Q: The target is the hydrogenase maturation factor HypA: MHELGILMEIVKTVEKFAVENQVDKIETLVLQIGEISSVIPEYMKKVYPAAVEDTMLENAELEIEILPANGLCLDCGKEFHATVCGGICPDCGSRNMKLVSGRDFFIKEIVCT

The starting binder is an antibody Fv, numbered sequentially along each chain: VH: QVQLQESGAEVMKPGASVKISCKATGYTFSKFIIEWMKQRPGGGLEYIGEIYPADGDTYYNEKFKGKATFTADTSSNTAYMQLSSLTSEDSAVYYCARLGWGLGYWGQGTTLTVSS VL: DIELTQSPATLSVTPGDSVSLSCRASQSVGNYLHWYQQKSHEPPRLLIKYASKSASGIPSRFSGSGSGTDFTLSINSVETEDFGMYFCGQIYQFPLTFGGGTKLEIK

The predicted pose of the binder on its target:
């Protein structure tokens, strides 16, 4: 359910951007969603029509790109896909790592005319 | 304009089943989640669950699993709720609502009376 | 389940009075809390969305405030058409839940 609230805040941000930059029409909203974020992409797609109804994004397409959860090995510096590698550095076998992507979401792009 | 039209009032005997309809007009039916609520006289609202008409995916409040069953017919723009094994506890007004910013579109309500 | 507790249960006022209705959640719901008005024999009508934002077509005398667990609906200068039931509802997590309601009635 909070996906609808998140989309509402995104709509406000995009409309403010459009006013400030004198944008007439928004064609596409592109989001990047981390693969381990709390946001569920499929549910976000289902609630998107409700979020954009009667806004300047009403006829805008939603595109979602999934960002991989990448880790950085703190022992050897290797960057690797953490979920595929089970949190274990593929080069040195260390479990000493930190996530460098895949937790957050972003507005990647607003395609307009 | 968005409208949700529910079926008419029902009087049923204990143990029977009933199917309440919710016909949608004024928007693309398959794109929006339909929610179902129960309201007993003098009581607050209870959430029964929801259906996404495009793929038929459902969620049921645990209190209503086994009691309520949702379906949707995208060719007639109509959502349905079936209530089974009726008891006097099922006597209530039932609402369908379309997901919007906070359930902004509601049907007129269907009154169900279960009595012997 | 998130329990919403509304108070008072009944509020008797004269038109022109200003009132506040309370809704308390059993755990934080952030700002994912809505307010509804329901008159006799009518479905609920959305008044305030996301704790503080007016729904389309709602008179400015209605306002909402709060976040987390404590929420307030304010009606500035009650009008005769405002009498009826008021519910809060949360959309933070499944199942969706509603408060028991506050009846606003003429004194």
């Amino acid at each position: 359910m909070h996906e609808l609230g998140i989309l509402m805040e995104i709509v406000k941000t995009v409309e403010k951007f459009a006013v400030e930059n004198q944008v007439d029409k928004i064609e596409t909203l592109v989001l990047q969603i981390g693969e381990i974020s709390s946001v569920i992409p499929e549910y976000m797609k289902k609630v998107y029509p409700a979020a954009v109804e009667d806004t300047m994004l009403e006829n805008a397409e939603l595109e979602i790109e999934i960002l991989p959860a990448n880790g950085l090995c703190l022992d050897c510096g290797k960057e690797f896909h953490a979920t595929v590698c089970g949190g274990i550095c593929p080069d040195c076998g260390s479990r000493n790592m930190k996530l460098v992507s895949g937790r957050d979401f972003f507005i990647k792009e607003i395609v307009c005319t | 304009q968005v409208q949700l039209q529910e079926s008419g009032a029902e009087v049923m005997k204990p143990g029977a089943s009933v199917k309440i309809s919710c016909k949608a007009t004024g928007y693309t039916f398959s794109k929006f989640i339909i929610e179902w609520m129960k309201q007993r006289p003098g009581g607050g609202l209870e959430y029964i669950g929801e259906i996404y008409p495009a793929d038929g995916d459902t969620y049921y409040n645990e209190k209503f699993k086994g009691k309520a069953t949702f379906t949707a017919d995208t060719s007639s723009n109509t959502a349905y709720m079936q209530l089974s094994s009726l008891t006097s506890e099922d006597s209530a007004v039932y609402y369908c609502a379309r997901l919007g910013w906070g359930l902004g579109y509601w049907g007129q309500g269907t009154t169900l009376t279960v009595s012997s | 389940d998130i329990e919403l507790t509304q108070s008072p249960a009944t509020l008797s006022v004269t038109p022109g009075d200003s009132v506040s209705l309370s809704c308390r959640a059993s755990q934080s719901v952030g700002n994912y809390l809505h307010w509804y008005q329901q008159k006799s024999h009518e479905p609920p009508r959305l008044l305030i969305k996301y704790a503080s934002k007016s729904a389309s077509g709602i008179p400015s005398r209605f306002s909402g405030s709060g976040s987390g667990t404590d929420f307030t609906l304010s009606i500035n200068s009650v009008e005769t058409e405002d009498f009826g039931m008021y519910f809060c509802g949360q959309i933070y997590q499944f199942p969706l839940t509603f408060g028991g309601g506050t009846k606003l009635e003429i004194k």

What does the site look like?

A: It spans helical HypA residues from H2 to M8 and from Y43 to A51, with M1, E53 and T55 in loops. Much of it is nonpolar, with charges at K46 and E53. All the structures and binding effects here are computed predictions, not measurements.

Q: Light-chain K53, in CDR-L2, forms a salt bridge with target E9 and lies against target K12. With K53->L, is predicted binding tightened or loosened?

A: Tightened, by the look of it. Leucine gives up the salt bridge and only grazes K12, so relieving the repulsion between the lysines probably outweighs that loss. This variant becomes the template, the best design so far, on which the next swap is made.

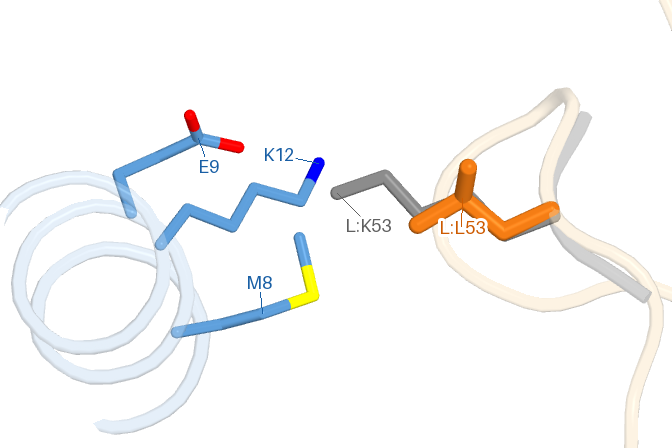
Light-chain K53->L, with the old side chain gray, the new one orange, and target M8, E9 and K12 blue. In every panel, a dashed line is a polar contact in that particular model; some don't hold up in repeat predictions, and the text doesn't count them.

Q: Heavy-chain G100, in CDR-H3, just brushes target L4 and A50. Is G100->V a predicted improvement over the template?

A: No, it's a large step backward, with no reliable placement on HypA. Valine may need more room than there is, or resist a backbone shape that glycine allows.

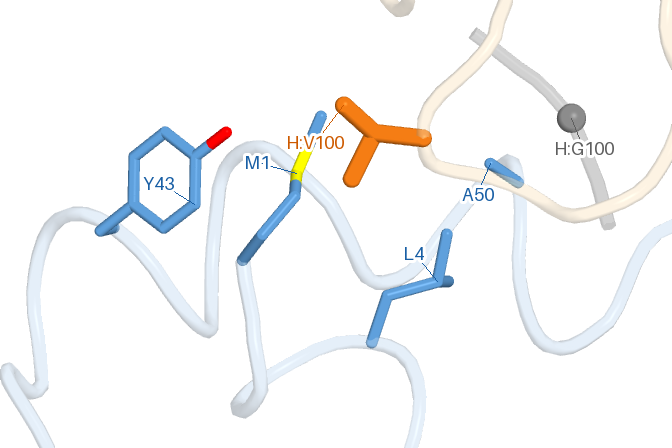
Heavy-chain G100->V overlaid on the template's pose, with target M1, L4, Y43 and A50.

Q: Heavy-chain Y52, in CDR-H2, rests against target K46. What would you anticipate from Y52->F?

A: Essentially no change in predicted binding, so tyrosine stays. Phenylalanine meets K46 too, suggesting that the ring makes this contact and the hydroxyl adds little.

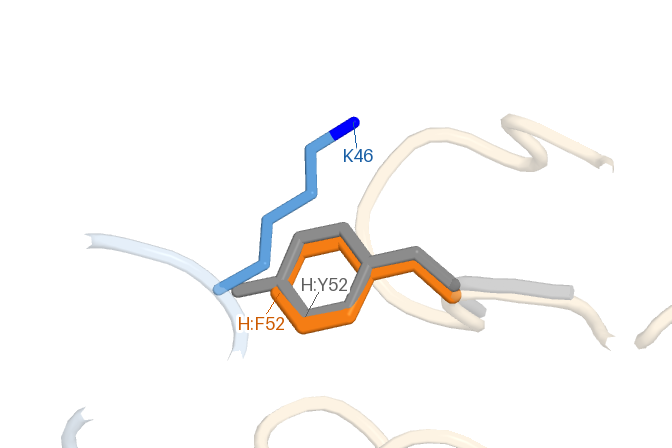
Heavy-chain Y52->F beside target K46.

Q: Heavy-chain R98, in CDR-H3, makes a salt bridge with target E53. Does R98->T help or hurt?

A: It hurts badly in the prediction, and no trustworthy bound arrangement emerges. Short, neutral threonine presumably cannot replace arginine's pairing with the glutamate.

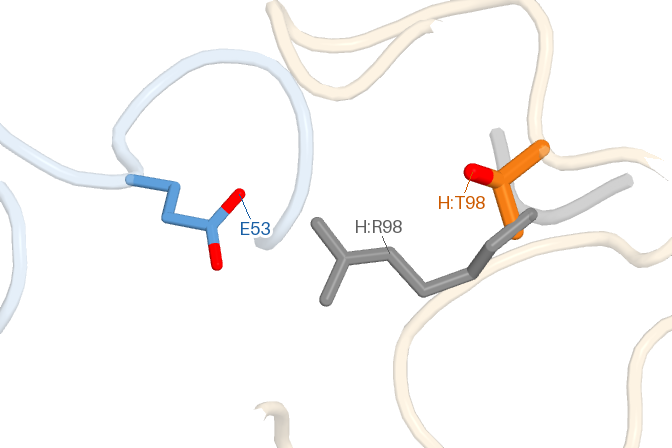
Heavy-chain R98->T overlaid on the template's pose, with target E53.

Q: Heavy-chain L99, in CDR-H3, nestles against target M1, L4, V47 and A50. What's the likely effect of L99->Y?

A: A predicted loss in binding. Tyrosine keeps M1 and L4 but loses V47 and A50. Its flat, polar-tipped ring seems to fit this nonpolar patch less well than leucine does.

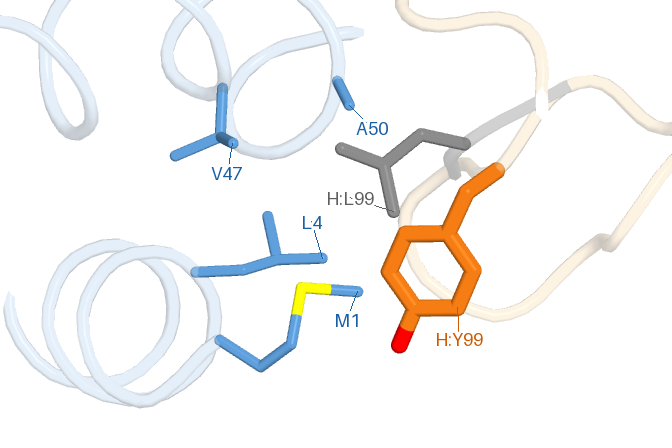
Heavy-chain L99->Y among target M1, L4, V47 and A50.

Q: Heavy-chain E50, in CDR-H2, hydrogen-bonds to target Y43. Would trading the template for the E50->W variant improve binding?

A: No, a major setback is predicted, and the binder's position becomes uncertain. Tryptophan lacks the carboxylate that accepts the hydrogen bond, and its bulk may also crowd the interface.

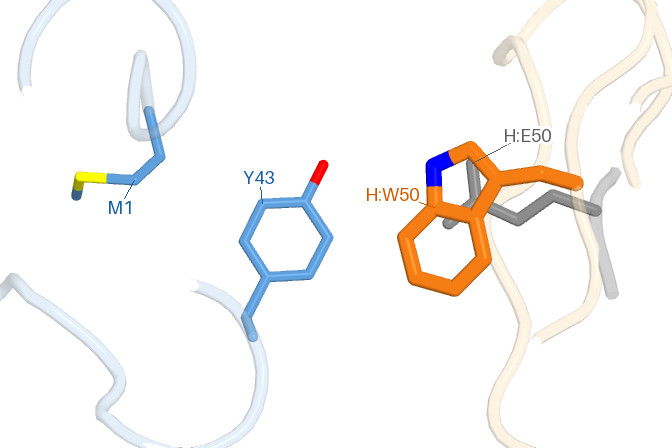
Heavy-chain E50->W with target M1 and Y43.

Q: Heavy-chain K31, in CDR-H1, leans on target P49. Does K31->A tighten or loosen binding?

A: It loosens modelled binding greatly, leaving no dependable complex to inspect. Lysine's long hydrocarbon stem may cover the proline as alanine cannot, though that contact hardly explains so large an effect.

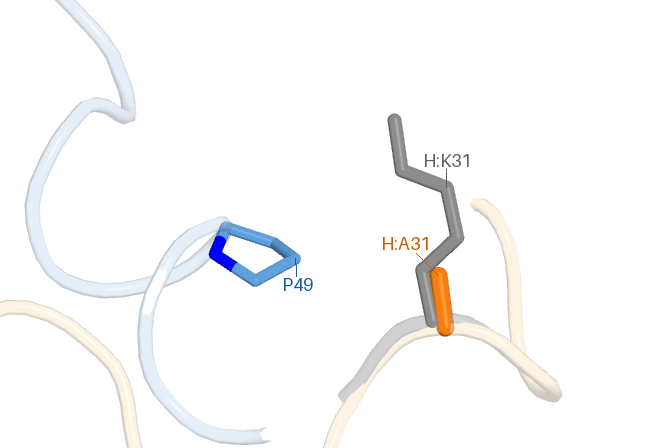
Heavy-chain K31->A overlaid on the template's pose, with target P49.

Q: Next door, heavy-chain F32 lies across target P49, A50 and E53. Is the F32->W variant an improvement?

A: No, it's predicted to be far worse, and how it would sit on HypA is unclear. Tryptophan is still aromatic, but its larger ring system may not fit this close to the helix.

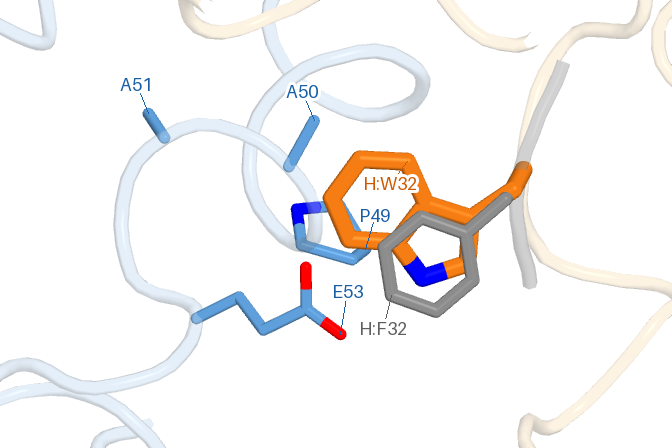
Heavy-chain F32->W overlaid on the template's pose, with target P49, A50, A51 and E53.

Q: Back at heavy-chain R98, the salt-bridge partner of target E53, what would you expect from R98->F?

A: A steep decline in predicted binding, without a credible docking position. Small threonine and bulky phenylalanine fare alike, which points to the missing positive charge as a shared cause.

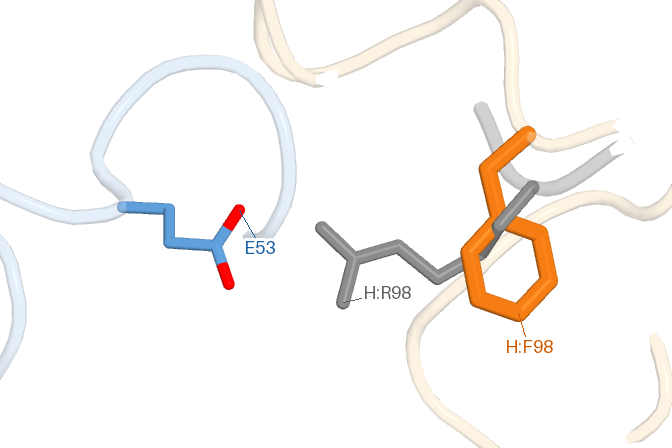
Heavy-chain R98->F overlaid on the template's pose, with target E53.

Q: Light-chain I91, in CDR-L3, touches target M1. Does I91->M help or hurt?

A: It helps predicted binding and joins light-chain K53->L in the template. Methionine makes only glancing contact with target M1 and L4, so the contacts don't readily explain the gain. Its flexible, unbranched chain may settle in more easily.

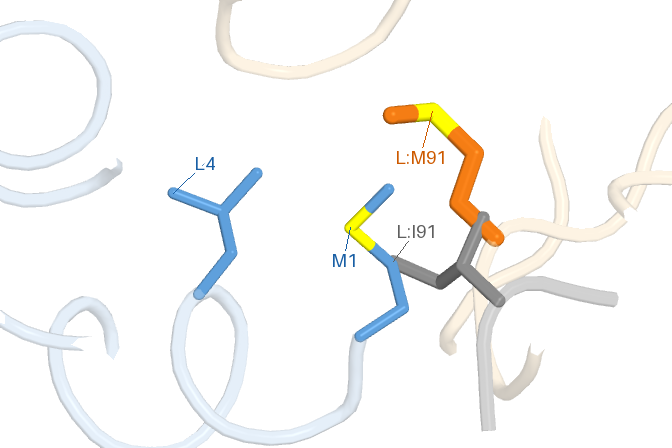
Light-chain I91->M with target M1 and L4.

Q: Heavy-chain F32 still covers target P49, A50 and E53. What's the likely effect of F32->K?

A: A large loss in computed binding, with no convincing fit to HypA. Lysine might in principle pair with E53, but it lacks a flat face for the proline and alanine. Taken with the tryptophan result, this suggests that phenylalanine's particular size and shape matter.

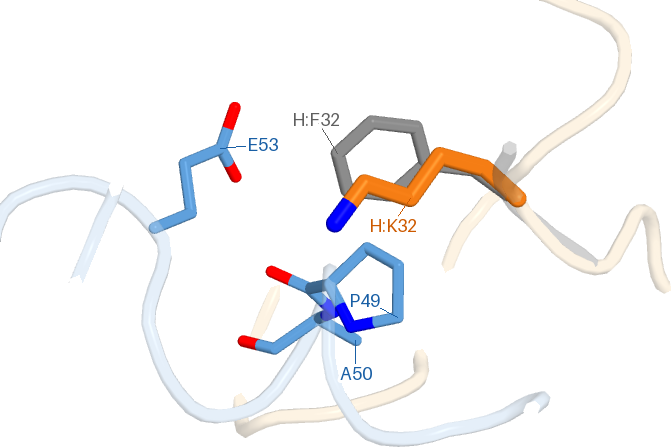
Heavy-chain F32->K overlaid on the template's pose, with target P49, A50 and E53.

Q: Heavy-chain W101, in CDR-H3, contacts target M8 and A51 and hydrogen-bonds to the A51 backbone. Would W101->K improve on the template?

A: Yes, an improvement is predicted, and the swap is carried forward. Lysine still lies against M8 and A51, but its hydrogen bond goes to the backbone of target E53. Meanwhile, heavy-chain L99 loses its contact with target A50. Lysine's stem apparently supplies enough nonpolar surface, and its charged tip may suit the acidic surroundings of E53.

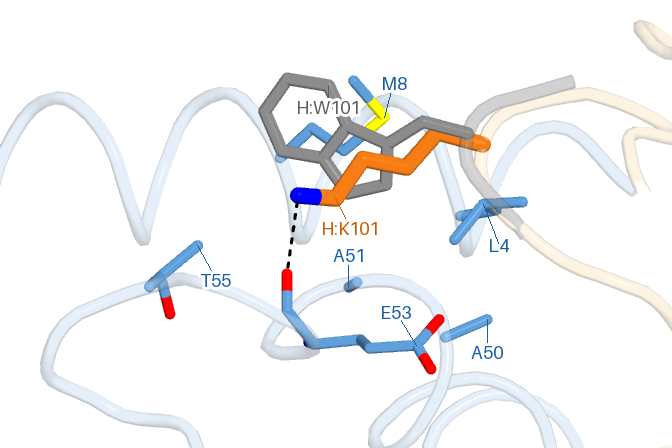
Heavy-chain W101->K with target L4, M8, A50, A51, E53 and T55.

Q: Light-chain Y32, in CDR-L1, sits against target H2 and G5 and hydrogen-bonds to the backbone of that histidine. With Y32->F, is binding tightened or loosened?

A: Seemingly neither, going by the prediction, so the template stands. The ring keeps its contacts while the hydrogen bond disappears, implying that this bond contributes little overall.

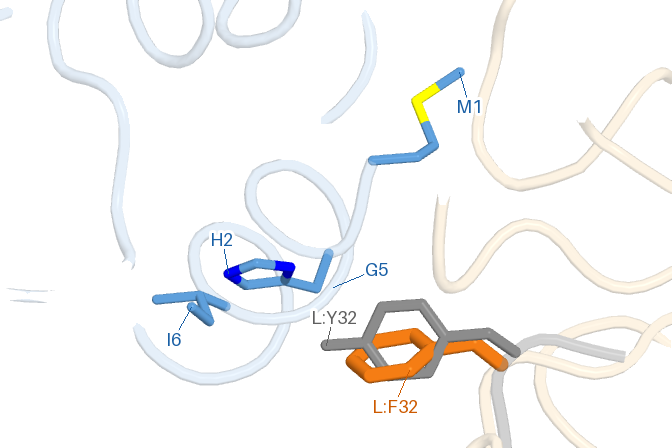
Light-chain Y32->F with target M1, H2, G5 and I6.

Q: Light-chain Y92, in CDR-L3, touches target H2, and its backbone hydrogen-bonds to the backbone of target M1 and H2. Is Y92->F an improvement?

A: No, it's predicted to be on par, and it isn't kept. The packing and backbone bond with H2 persist, though the bond to M1 drops out. The hydroxyl looks dispensable, plausibly because the hydrogen bonding here runs through the main chain.

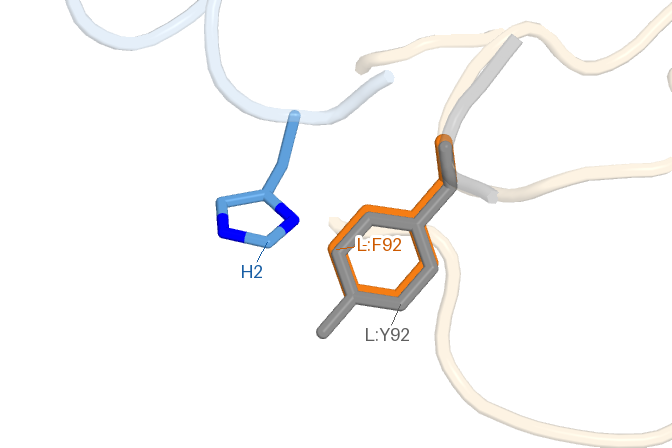
Light-chain Y92->F beside target H2.

Q: Heavy-chain L99 now rests on target L4 and V47. What would you anticipate from L99->D?

A: A sharp decline in expected binding. Aspartate scarcely reaches target L4, V47 and A50. Packing is also lost between heavy-chain I33 and target K46, and between heavy-chain E50 and target Y43. A short, charged side chain is probably costly to bury here, and like tyrosine it fails to reproduce leucine's fit.

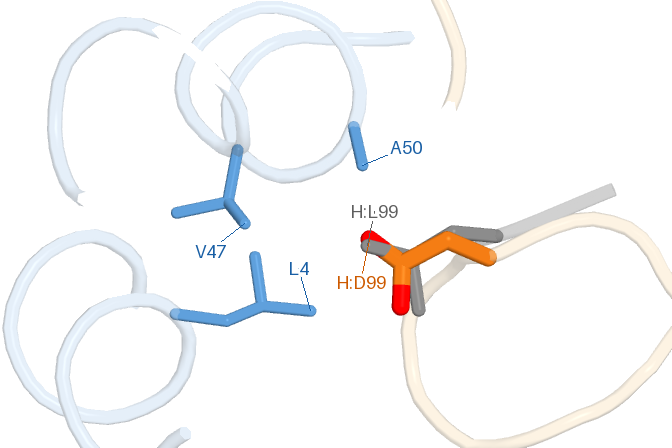
Heavy-chain L99->D with target L4, V47 and A50.

Q: Light-chain F94, in CDR-L3, presses against target M1 and Y43. Would moving to the F94->W variant improve binding?

A: No, the prediction is a lateral change, and phenylalanine remains. Tryptophan meets the same residues, so there seems to be room for a larger ring but no reward for it.

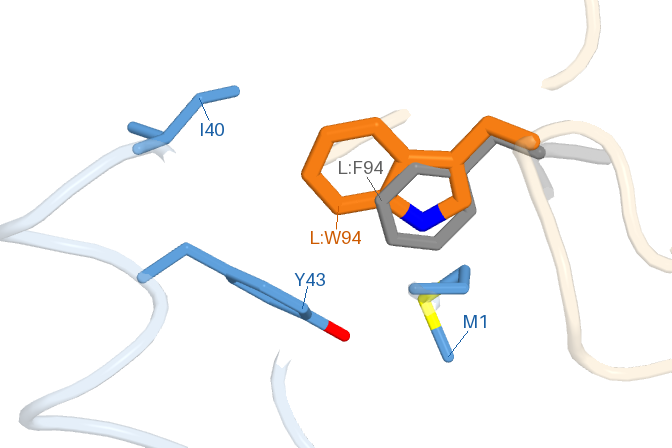
Light-chain F94->W with target M1, I40 and Y43.

Q: Which design comes out best overall?

A: The one with light-chain K53->L + light-chain I91->M + heavy-chain W101->K. It is predicted to bind far better than the start, with moderate confidence in its modelled interface.

Its sequence is: VH: QVQLQESGAEVMKPGASVKISCKATGYTFSKFIIEWMKQRPGGGLEYIGEIYPADGDTYYNEKFKGKATFTADTSSNTAYMQLSSLTSEDSAVYYCARLGKGLGYWGQGTTLTVSS VL: DIELTQSPATLSVTPGDSVSLSCRASQSVGNYLHWYQQKSHEPPRLLIKYASLSASGIPSRFSGSGSGTDFTLSINSVETEDFGMYFCGQMYQFPLTFGGGTKLEIK

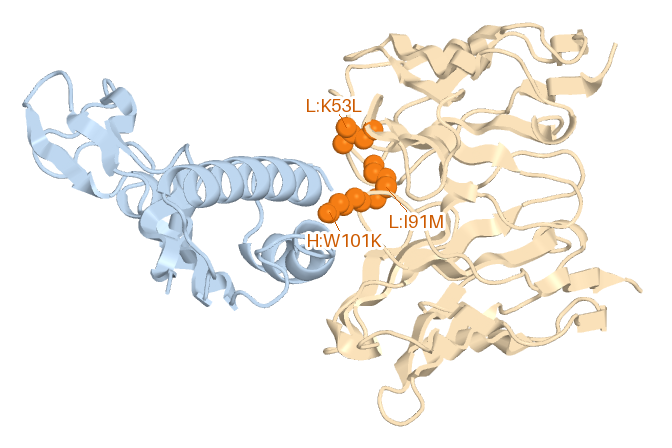
The final complex, with HypA pale blue, the binder pale orange, and side chains that differ from the start as orange spheres.

Q: So what does HypA want from a binder?

A: The predictions favor closely fitted nonpolar contacts, supported by complementary charges. On the heavy chain, that means F32 on target P49 and A50, with K31 alongside, and L99 on target L4 and V47, followed by a small G100 and a lysine at 101 reaching the target E53 backbone. Heavy-chain R98 pairs with target E53, and heavy-chain E50 hydrogen-bonds to target Y43. Heavy-chain D55 and D57 form salt bridges with target K46, though no variant tests them.

On the light chain, they favor neutral leucine at 53 near target K12 and flexible methionine at 91 by target M1. The rings at light-chain 32, 92 and 94 and heavy-chain 52 each tolerate a related aromatic.

They argue against putting a positive charge beside target K12, removing the partners of target E53 and Y43, trimming heavy-chain K31, enlarging heavy-chain F32, L99 or G100, and placing a charge at heavy-chain 32 or 99.